# Reading a nanobody interface on ribosomal protein L23, one design at a time

The target is 50S ribosomal protein L23 from the bacterium Buchnera aphidicola, a component of the large ribosomal subunit. The binder is a nanobody, a single antibody domain that usually grips its target with three loops: CDR1, CDR2 and CDR3.

Target, L23: MINQDYLFDILLAPKVSEKSSFCLKESNTIIFKVKRDTNKLIIKHAIQNLLKVEVLSINTLLVKGKKKIKNHKVIKKNNWKKAYITLKKGHNLDSISNIDSV

Starting nanobody: QVQLQESGGGLVQAGGSLRLSCAASGTISIFDYIGWYRQAPGKQREWVAGILASGVARYADFVKGRFTISRDNAKNTVFLQMNSLKPEDTAVYYCNRSLLFGDRGDGPWGKGTQVTVSS

This is the structural model for those sequences.
């Protein structure tokens, strides 16, 4: 049984950018940086259990860490996994409650 | 822009209870994570508990089931129910939001609410 604390470790950061806003508006898709050794099933469980939304599909890709030169040393950033998570329609992603606007 | 204000602190005997409130203004997204933090004199601020907009909660180990975090979405308020208080819980308690689970709060920090537990 995957416990809730583990699910918190899977979702590292939401991606907030012009591209992510477009994906949300156009295809009901949110973007997350996730743990490298996770898979789609675990990501789905994390999103549904932590955010309480229903997931239609997930696409992942591995993003290679870039090499940097810092203080005359080569530093390679770790690879990371990006998840595109498409949600069922009807979820209000910009606000938990528009119950009341003020 | 979300603004948060703490209240509910006070003086209480060891073994007693207090309920802290964190009133939020502005819109909270499904990504928001509201946390309670505390800072005793001479110590670093430490995370106590956090709750997602969905209601899912997480706790630091040192609370051991003594504290419960909850939220009332209609009032846009997060609560920390503190039971079985100990003198070592004495601190200024702050609430703050974060876009990431378990992260340090985003600041800026408010004035907090003082909790003092006498023995």
């Amino acid at each position: 049984m995957i416990n809730q604390d583990y699910l918190f470790d899977i979702l590292l950061a939401p991606k907030v950018s012009e591209k992510s806003s477009f994906c949300l508006k156009e295809s009901n898709t949110i973007i997350f940086k996730v743990k490298r050794d996770t898979n789609k099933l675990i990501i789905k469980h994390a999103i549904q259990n932590l955010l309480k939304v229903e997931v239609l599909s997930i696409n992942t890709l591995l993003v290679k860490g870039k090499k940097k030169i810092k203080n005359h040393k080569v530093i390679k950033k770790n690879n990371w996994k990006k998840a595109y998570i498409t949600l069922k329609k009807g979820h209000n992603l910009d606000s938990i409650s528009n119950i009341d606007s003020v | 822009q979300v603004q948060l204000q703490e209240s509910g602190g006070g003086l209480v005997q060891a073994g007693g209870s207090l309920r802290l409130s964190c009133a939020a203004s502005g819109t909270i997204s499904i990504f928001d994570y509201i946390g309670w933090y505390r800072q005793a004199p001479g110590k670093q601020r430490e995370w106590v508990a956090g709750i997602l907009a969905s209601g899912v909660a997480r706790y630091a180990d040192f609370v051991k089931g003594r504290f419960t975090i909850s939220r009332d979405n209609a009032k846009n308020t997060v609560f920390l129910q503190m039971n079985s208080l100990k003198p070592e819980d004495t601190a200024v308690y702050y609430c703050n939001r974060s876009l990431l689970f378990g992260d340090r709060g985003d600041g800026p920090w408010g004035k907090g609410t003082q909790v003092t537990v006498s023995s």

Residue numbers simply count along each chain as shown, not by an antibody numbering scheme. The structures here are computed models, and the effect of each change on binding was likewise calculated; nothing was measured.

In the starting model, the nanobody covered a largely greasy surface with charged and polar edges. From CDR1, Thr27 touched the target's Ser95, Ile30 touched Ile96, and Phe31 lay against Pro14, Ile30 and Phe32 of L23. From CDR2, Leu52 and Val56 met the target's Phe8 and Leu50, Val56 also reached Gln4, Ser54 hydrogen-bonded to the backbone of Leu50, and Arg58 formed salt bridges with Asp5 and Asp9. From CDR3, Leu100 and Phe101 added contacts around the target's Phe8, Leu11, Ala13 and Pro14. Each design below altered the best version so far, called the reference.

1. The first design combined p.Ser54Tyr in CDR2 with p.Phe101Leu in CDR3. It was strongly disfavored by the calculation, so the reference stayed as it was. Ser54 had hydrogen-bonded through its side chain to the backbone of the target's Leu50 and rested on Leu51 and Lys52, while Phe101 had covered Phe8 and Leu11. With both changes, the model could not place the binder reliably, so no new contacts can be read. Tyr is far larger than Ser and may not fit so close to the target, but the pair cannot be separated.

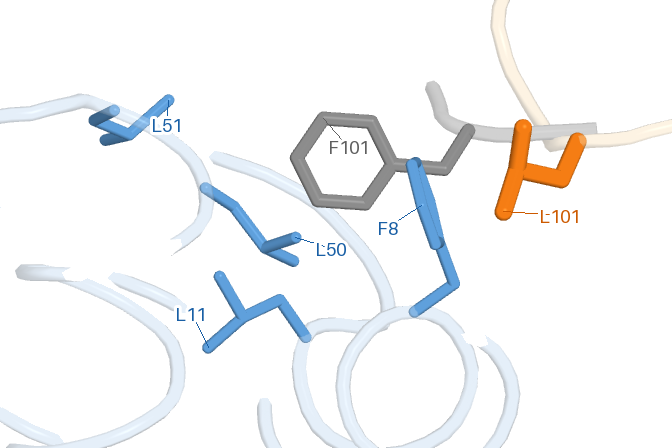
Close-up of p.Phe101Leu laid onto the earlier design's pose, with the old side chain gray, the new one orange, and target residues Phe8, Leu11, Leu50 and Leu51 blue. Only one of the repeated predictions is pictured each time, with dashes for its possible hydrogen bonds; the text goes by what most predictions agree on, which may be fewer bonds.

2. The next design carried a single change, p.Gly102Arg, in CDR3. It was predicted to be neutral, and the reference was kept. Gly102 had no lasting contact with L23, and neither did Arg102. The neighboring Phe101 lost its contact with the target's Phe8, though apparently at little cost. A long, charged side chain that stays clear of the target would plausibly change little.

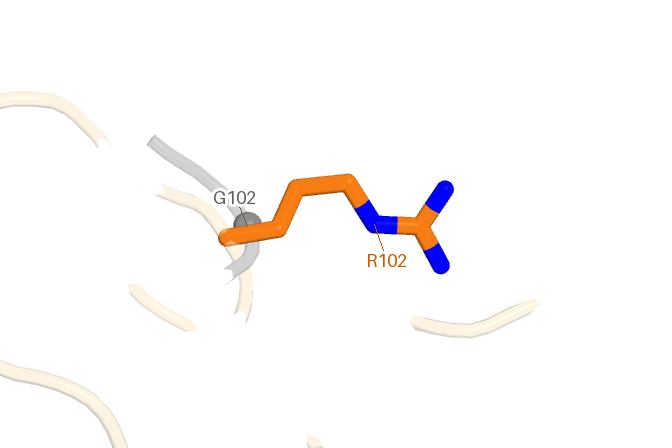
Close-up of p.Gly102Arg, with no target residue close enough to be drawn.

3. Here p.Ile28Phe in CDR1 was paired with p.Ser54Gly in CDR2. This was a far poorer predicted binder than the reference, which did not change. Ile28 had only grazed the target's Ser95, whereas Ser54 supplied the hydrogen bond to the Leu50 backbone and contacts with Leu51 and Lys52. The modelled complex lost its definition, leaving the new contacts unknown. Gly has no side chain with which to make that hydrogen bond, a possible reason for the drop, although Phe28 may share the blame.

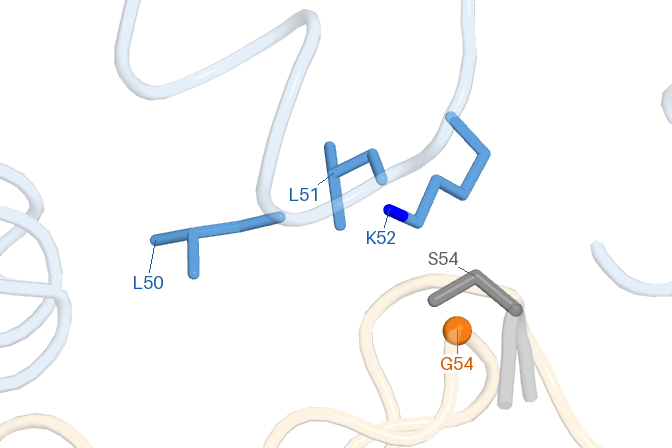
Close-up of p.Ser54Gly, with target residues Leu50, Leu51 and Lys52 drawn.

4. This design changed one CDR1 residue, p.Thr27Asn. The calculation put it level with the reference, which therefore stood. Thr27 had rested against the target's Ser95; Asn27 kept no lasting contact. Meanwhile, the binder's Ile30 picked up Leu93 of L23. That new greasy contact may have offset the loss at position 27.

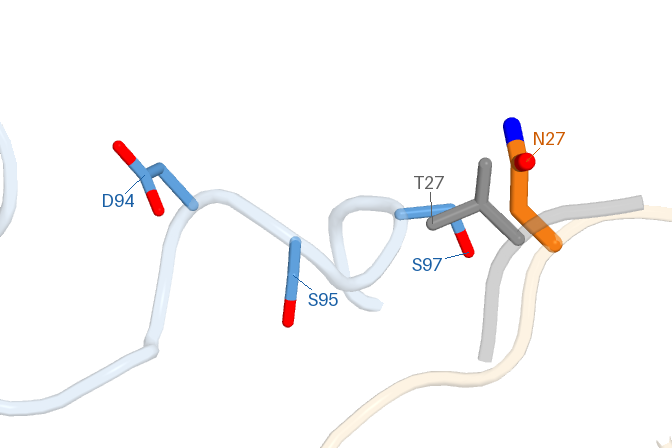
Close-up of p.Thr27Asn, with target residues Asp94, Ser95 and Ser97 drawn.

5. Two loops were altered together, with p.Ile30Trp in CDR1 and p.Arg58Met in CDR2. The combination was expected to hurt binding badly, and it was not carried forward. Ile30 had touched the target's Ile96, and Arg58 had paired with Asp5 and Asp9 while lying on Phe8. No trustworthy placement emerged for the altered binder. One possible reason is that Met puts an uncharged, greasy side chain beside two acids, but the bulky Trp30 could be equally responsible.

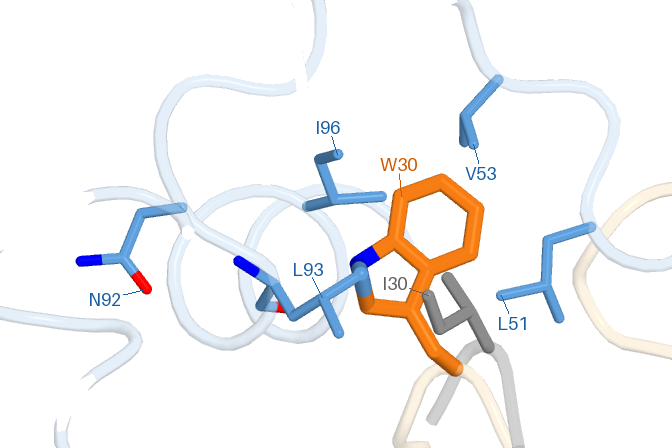
Close-up of p.Ile30Trp, with target residues Leu51, Val53, Asn92, Leu93 and Ile96 drawn.

6. Two neighbors in CDR1 were changed, p.Ser29Asp and p.Phe31Leu. The pair was favored by the calculation, a clear gain, and became the new reference. Ser29 had merely brushed the target's Ile96. Asp29 lay against Asn92, Leu93 and Ser95, and its side chain hydrogen-bonded to Ser95 and to the backbones of Asp94 and Ser95. Leu31 kept Pro14 and Phe32, gave up the target's Ile30, and gained Leu93 and Ile96. Nearby, the binder's Ile28 formed a backbone hydrogen bond to Asn92, and its Ile30 exchanged Ile96 for Val53 and His91; Leu100 lost Pro14. The new polar contacts of Asp29 plausibly helped, but the two changes share the credit.

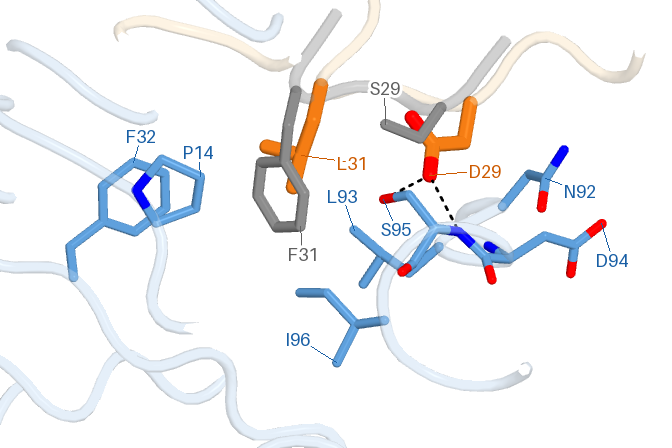
Close-up of p.Phe31Leu and p.Ser29Asp, with target residues Pro14, Phe32, Asn92, Leu93, Asp94, Ser95 and Ile96 drawn.

7. On the new reference, p.Ile30Val trimmed a CDR1 side chain. It was predicted to make no real difference, so Ile30 remained. Ile30 had packed against the target's Val53, His91 and Leu93, with its backbone hydrogen-bonded to that of Asn92. Val30 kept everything except the His91 contact. Val is only slightly smaller than Ile and just as greasy, which fits the flat result.

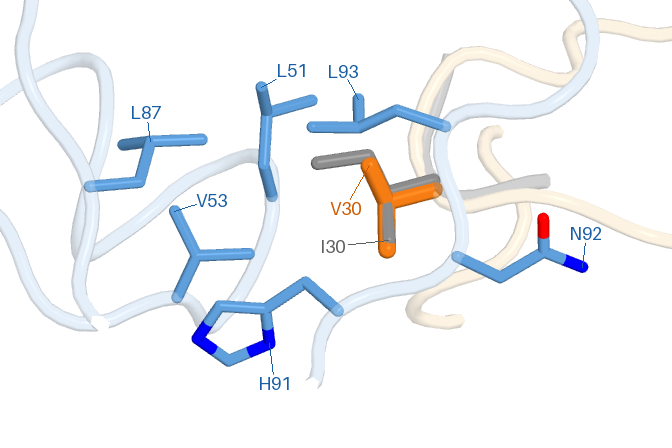
Close-up of p.Ile30Val, with target residues Leu51, Val53, Leu87, His91, Asn92 and Leu93 drawn.

8. The single change p.Arg58Asn came next, in CDR2. Binding was predicted to hold steady, and the reference was retained. Arg58 had made salt bridges with the target's Asp5 and Asp9 and lain on Phe8. Asn58 kept only Phe8, while Leu52 of the binder gained Leu51. Asn has no charge but is still polar, so it may remain acceptable beside the two acids.

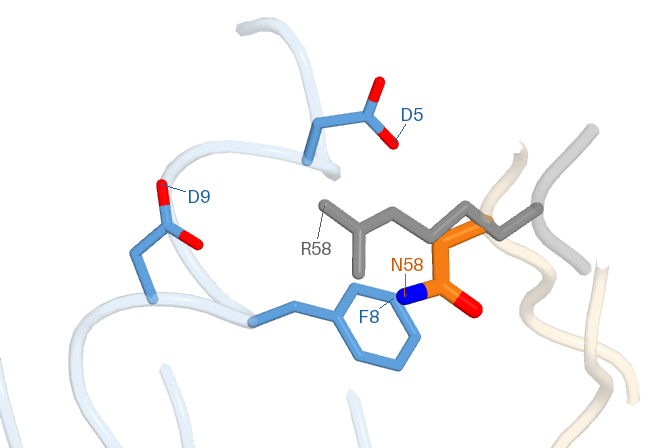
Close-up of p.Arg58Asn, with target residues Asp5, Phe8 and Asp9 drawn.

9. Another design joined p.Arg58Gly in CDR2 to p.Leu99Met in CDR3. It was predicted to be strongly deleterious, leaving the reference in place. Arg58 had held Asp5, Asp9 and Phe8 of the target, and Leu99 had touched Pro14. The prediction gave no dependable arrangement for the new pair. Gly removes the whole side chain at position 58, including the part that covered Phe8, which may matter; the role of Met99 remains unknown.

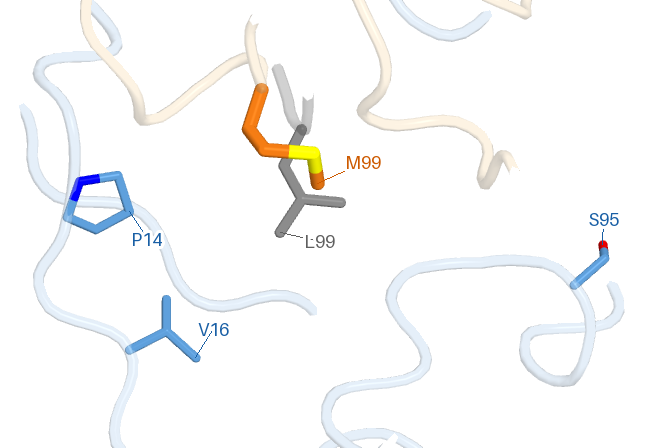
Close-up of p.Leu99Met, with target residues Pro14, Val16 and Ser95 drawn.

10. This design returned position 29 to its original residue with p.Asp29Ser and added p.Phe101Gly in CDR3. Together they were predicted to be neutral, and neither was kept. Ser29 lost the hydrogen bonds of Asp29 and only grazed Ser95 and Ile96. Phe101 had covered the target's Phe8, Leu11, Leu12 and Leu50; Gly101 instead made a backbone-to-backbone hydrogen bond with Ala13. In CDR1, the backbone hydrogen bonds of Ile28 and Ile30 to Asn92 disappeared, as did Ile30's contact with His91. Leu100, however, gained Phe8, Leu11 and Leu50, and this greasy cover may have made up for the losses.

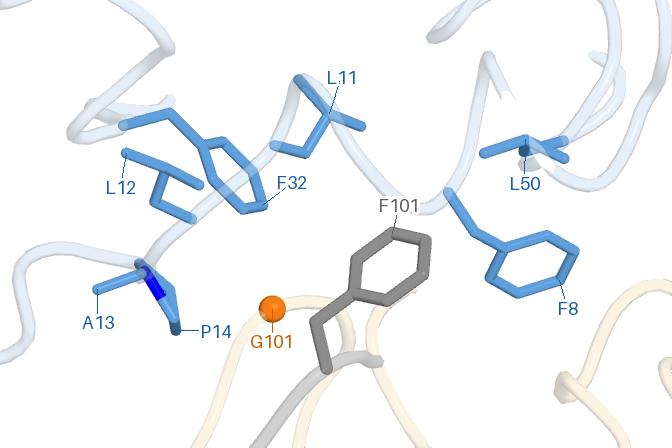
Close-up of p.Phe101Gly, with target residues Phe8, Leu11, Leu12, Ala13, Pro14, Phe32 and Leu50 drawn.

11. Here p.Ile30Leu in CDR1 was joined by p.Leu100Phe in CDR3. The result was a clearly better predicted binder, and both changes entered the reference. Leu30 kept the contacts of Ile30 with Val53, His91, Leu93 and the Asn92 backbone, and added Leu51. Leu100 had touched Phe32 and Leu51 of the target; Phe100 kept these and reached Leu11 and Pro14 as well, while Phe101 lost Leu11. A larger aromatic side chain probably covers more of this greasy surface, though Leu30 may also have contributed.

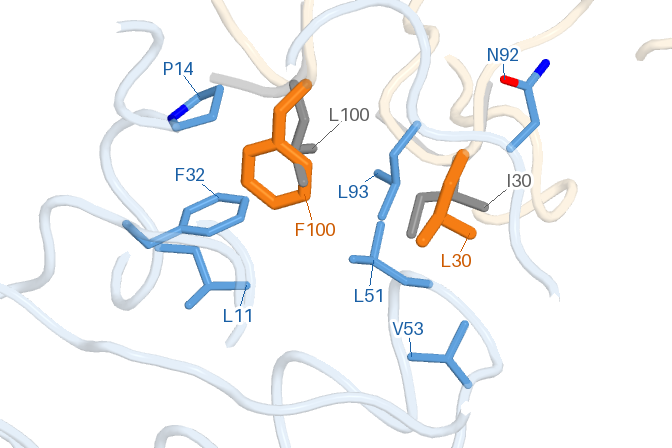
Close-up of p.Ile30Leu and p.Leu100Phe, with target residues Leu11, Pro14, Phe32, Leu51, Val53, Asn92 and Leu93 drawn.

12. Two leucines became histidines, p.Leu31His in CDR1 and p.Leu99His in CDR3. The calculation heavily disfavored the pair, and the reference was unchanged. Leu31 had sat among the target's Pro14, Phe32, Leu51, Leu93 and Ile96, while Leu99 had touched Ser95. The model did not settle on a credible pose with the histidines. His is more polar than Leu and probably suits the greasy surroundings of position 31 poorly, but His99 was never tested apart.

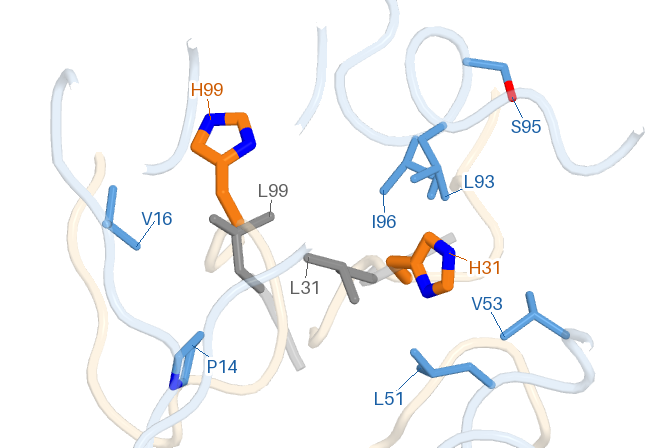
Close-up of p.Leu31His and p.Leu99His, with target residues Pro14, Val16, Leu51, Val53, Leu93, Ser95 and Ile96 drawn.

13. Both changes in this design fell in CDR2, p.Leu52Met and p.Arg58Trp. They were expected to hurt severely, and the reference remained. Leu52 had covered the target's Phe8 and Leu50, next to Arg58 with its salt bridges to Asp5 and Asp9. How the altered loop would sit on L23 could not be predicted with confidence. Trp is bulky and uncharged, perhaps a poor match for the space beside two acids, but Met52 could also have contributed.

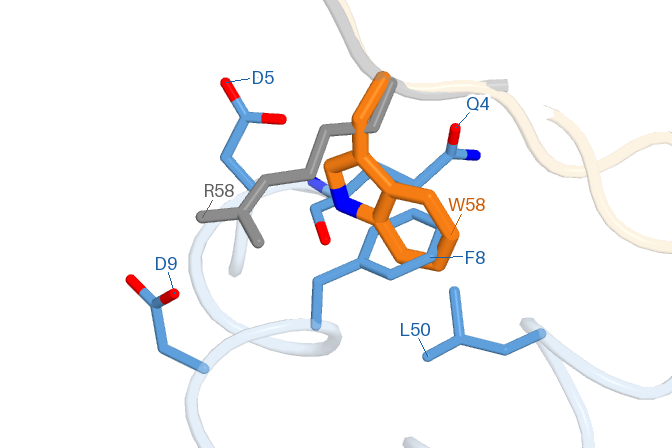
Close-up of p.Arg58Trp laid onto the earlier design's pose, with target residues Gln4, Asp5, Phe8, Asp9 and Leu50 drawn.

14. The CDR3 change p.Gly102Arg was tried again, now on the updated reference. This time it was predicted to be beneficial, by a clear margin, and it was carried forward. As before, neither Gly102 nor Arg102 had a lasting contact with the target. The one recorded difference was a loss: Asp29 no longer hydrogen-bonded to the backbone of Asp94. The contacts therefore do not explain the gain.

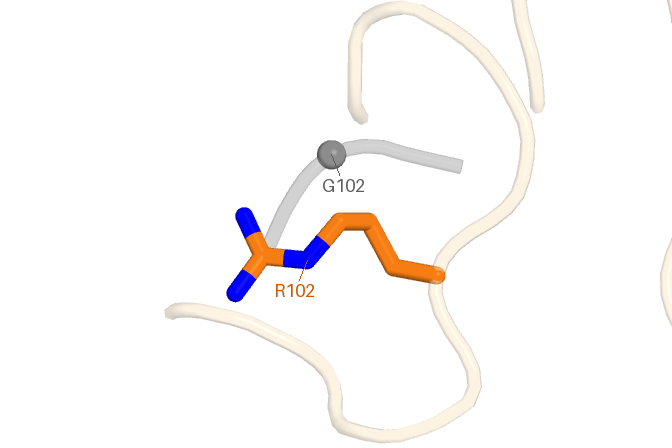
Close-up of p.Gly102Arg with the old binder laid onto the new pose, and no target residue close enough to be drawn.

15. A lone CDR2 change, p.Arg58Tyr, followed. It was a much poorer predicted binder, so Arg58 stayed. The salt bridges with the target's Asp5 and Asp9, and the contact with Phe8, could not be traced to any replacement, because the model with Tyr58 was unreliable. Since the smaller, uncharged Asn had been neutral here, the bulky ring may be a greater problem than the missing charge.

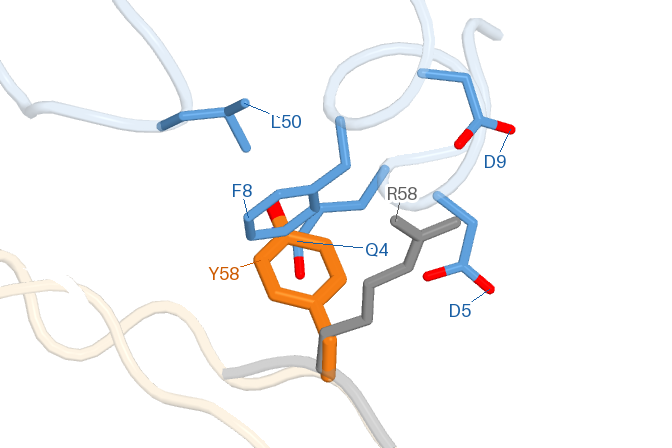
Close-up of p.Arg58Tyr laid onto the earlier design's pose, with target residues Gln4, Asp5, Phe8, Asp9 and Leu50 drawn.

16. This design paired p.Leu30Ile in CDR1 with p.Ala53Glu in CDR2. It was predicted to bind about as well as the reference, which was not replaced. Ile30 gave up Leu51 and Val53 of the target but kept His91, Leu93 and the backbone hydrogen bond with Asn92. Position 53 had no lasting contact before or after. Asp29 regained its hydrogen bond to the Asp94 backbone, while Leu31 lost Pro14. Leu and Ile are similar in size and greasiness, in keeping with the small effect.

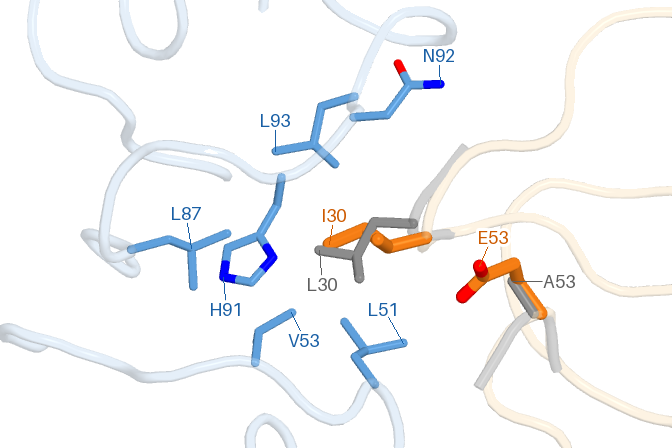
Close-up of p.Leu30Ile and p.Ala53Glu, with target residues Leu51, Val53, Leu87, His91, Asn92 and Leu93 drawn.

17. The design here combined p.Val56Trp in CDR2 with p.Phe100Met in CDR3. It was strongly disfavored by the calculation, and neither change was adopted. Trp56 kept the target's Gln4, Phe8 and Leu50 and even added a hydrogen bond to Gln4, and Arg102 formed a salt bridge with Asp9. Against that, Met100 held only Leu11 and Phe32, losing Pro14, Leu50 and Leu51, and Leu52 lost Phe8. Losing the aromatic ring at position 100 may have cost more than the new polar contacts returned, though Trp56 cannot be cleared.

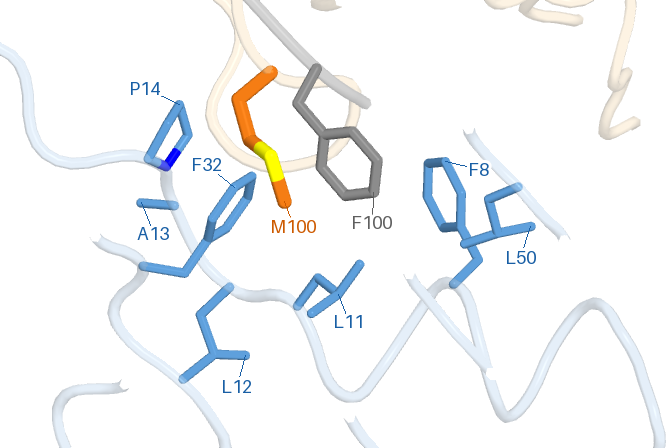
Close-up of p.Phe100Met, with target residues Phe8, Leu11, Leu12, Ala13, Pro14, Phe32 and Leu50 drawn.

The overall best was therefore the fourteenth design, which carries p.Ser29Asp, p.Ile30Leu, p.Phe31Leu, p.Leu100Phe and p.Gly102Arg. It is predicted to be a far better binder than the starting nanobody, and its modelled interface is confident.

Final nanobody: QVQLQESGGGLVQAGGSLRLSCAASGTIDLLDYIGWYRQAPGKQREWVAGILASGVARYADFVKGRFTISRDNAKNTVFLQMNSLKPEDTAVYYCNRSLFFRDRGDGPWGKGTQVTVSS

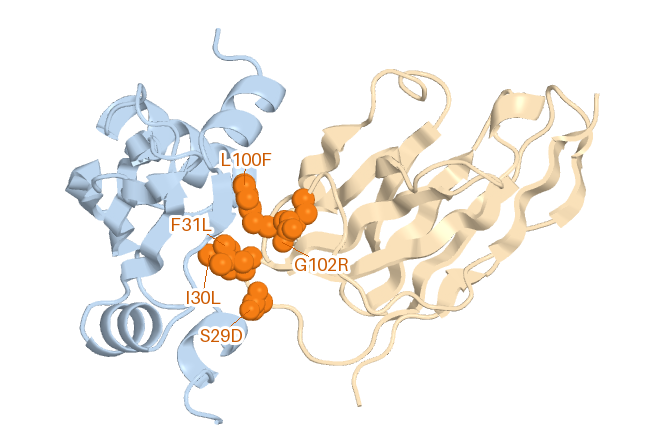
The whole final complex, with the target pale blue, the binder pale orange, and the side chains that differ from the start shown as orange spheres.

What does this target want from a binder? Above all, the predictions favor greasy side chains over its central patch. At position 30, Ile, Val and Leu scored much alike, so a mid-sized aliphatic residue seems sufficient; Trp appeared only in a failed pair. Leu suits position 31, among Pro14, Phe32, Leu51, Leu93 and Ile96 of L23, while His there belonged to a failed pair. Phe is the favored choice at position 100, where it spans Leu11, Pro14, Phe32, Leu50 and Leu51, although its rise and the failure of Met both came alongside other changes. Leu52 and Val56 complete the greasy cover over Phe8 and Leu50, and their replacements were tested only in failed pairs.

The edges call for polar groups. Asp29 offers hydrogen bonds around Ser95, but its own value is uncertain, since returning to Ser alongside another change was neutral. Ser54 is worth keeping for its bond to the Leu50 backbone: both Tyr and Gly featured in failed pairs. Arg58 faces Asp5 and Asp9, yet Asn was tolerated there, so the salt bridges do not appear essential. Tyr failed there on its own, making a bulky aromatic the clearest thing to avoid at that position.

Some positions resist simple rules. Arg102 helped only in the later reference, without a contact to explain it. Position 27 accepted Asn, and position 101 accepted Gly in one pair, while Leu there was part of a failed one. These remain predictions about a modelled complex, and whether any of these nanobodies binds L23 is still unknown.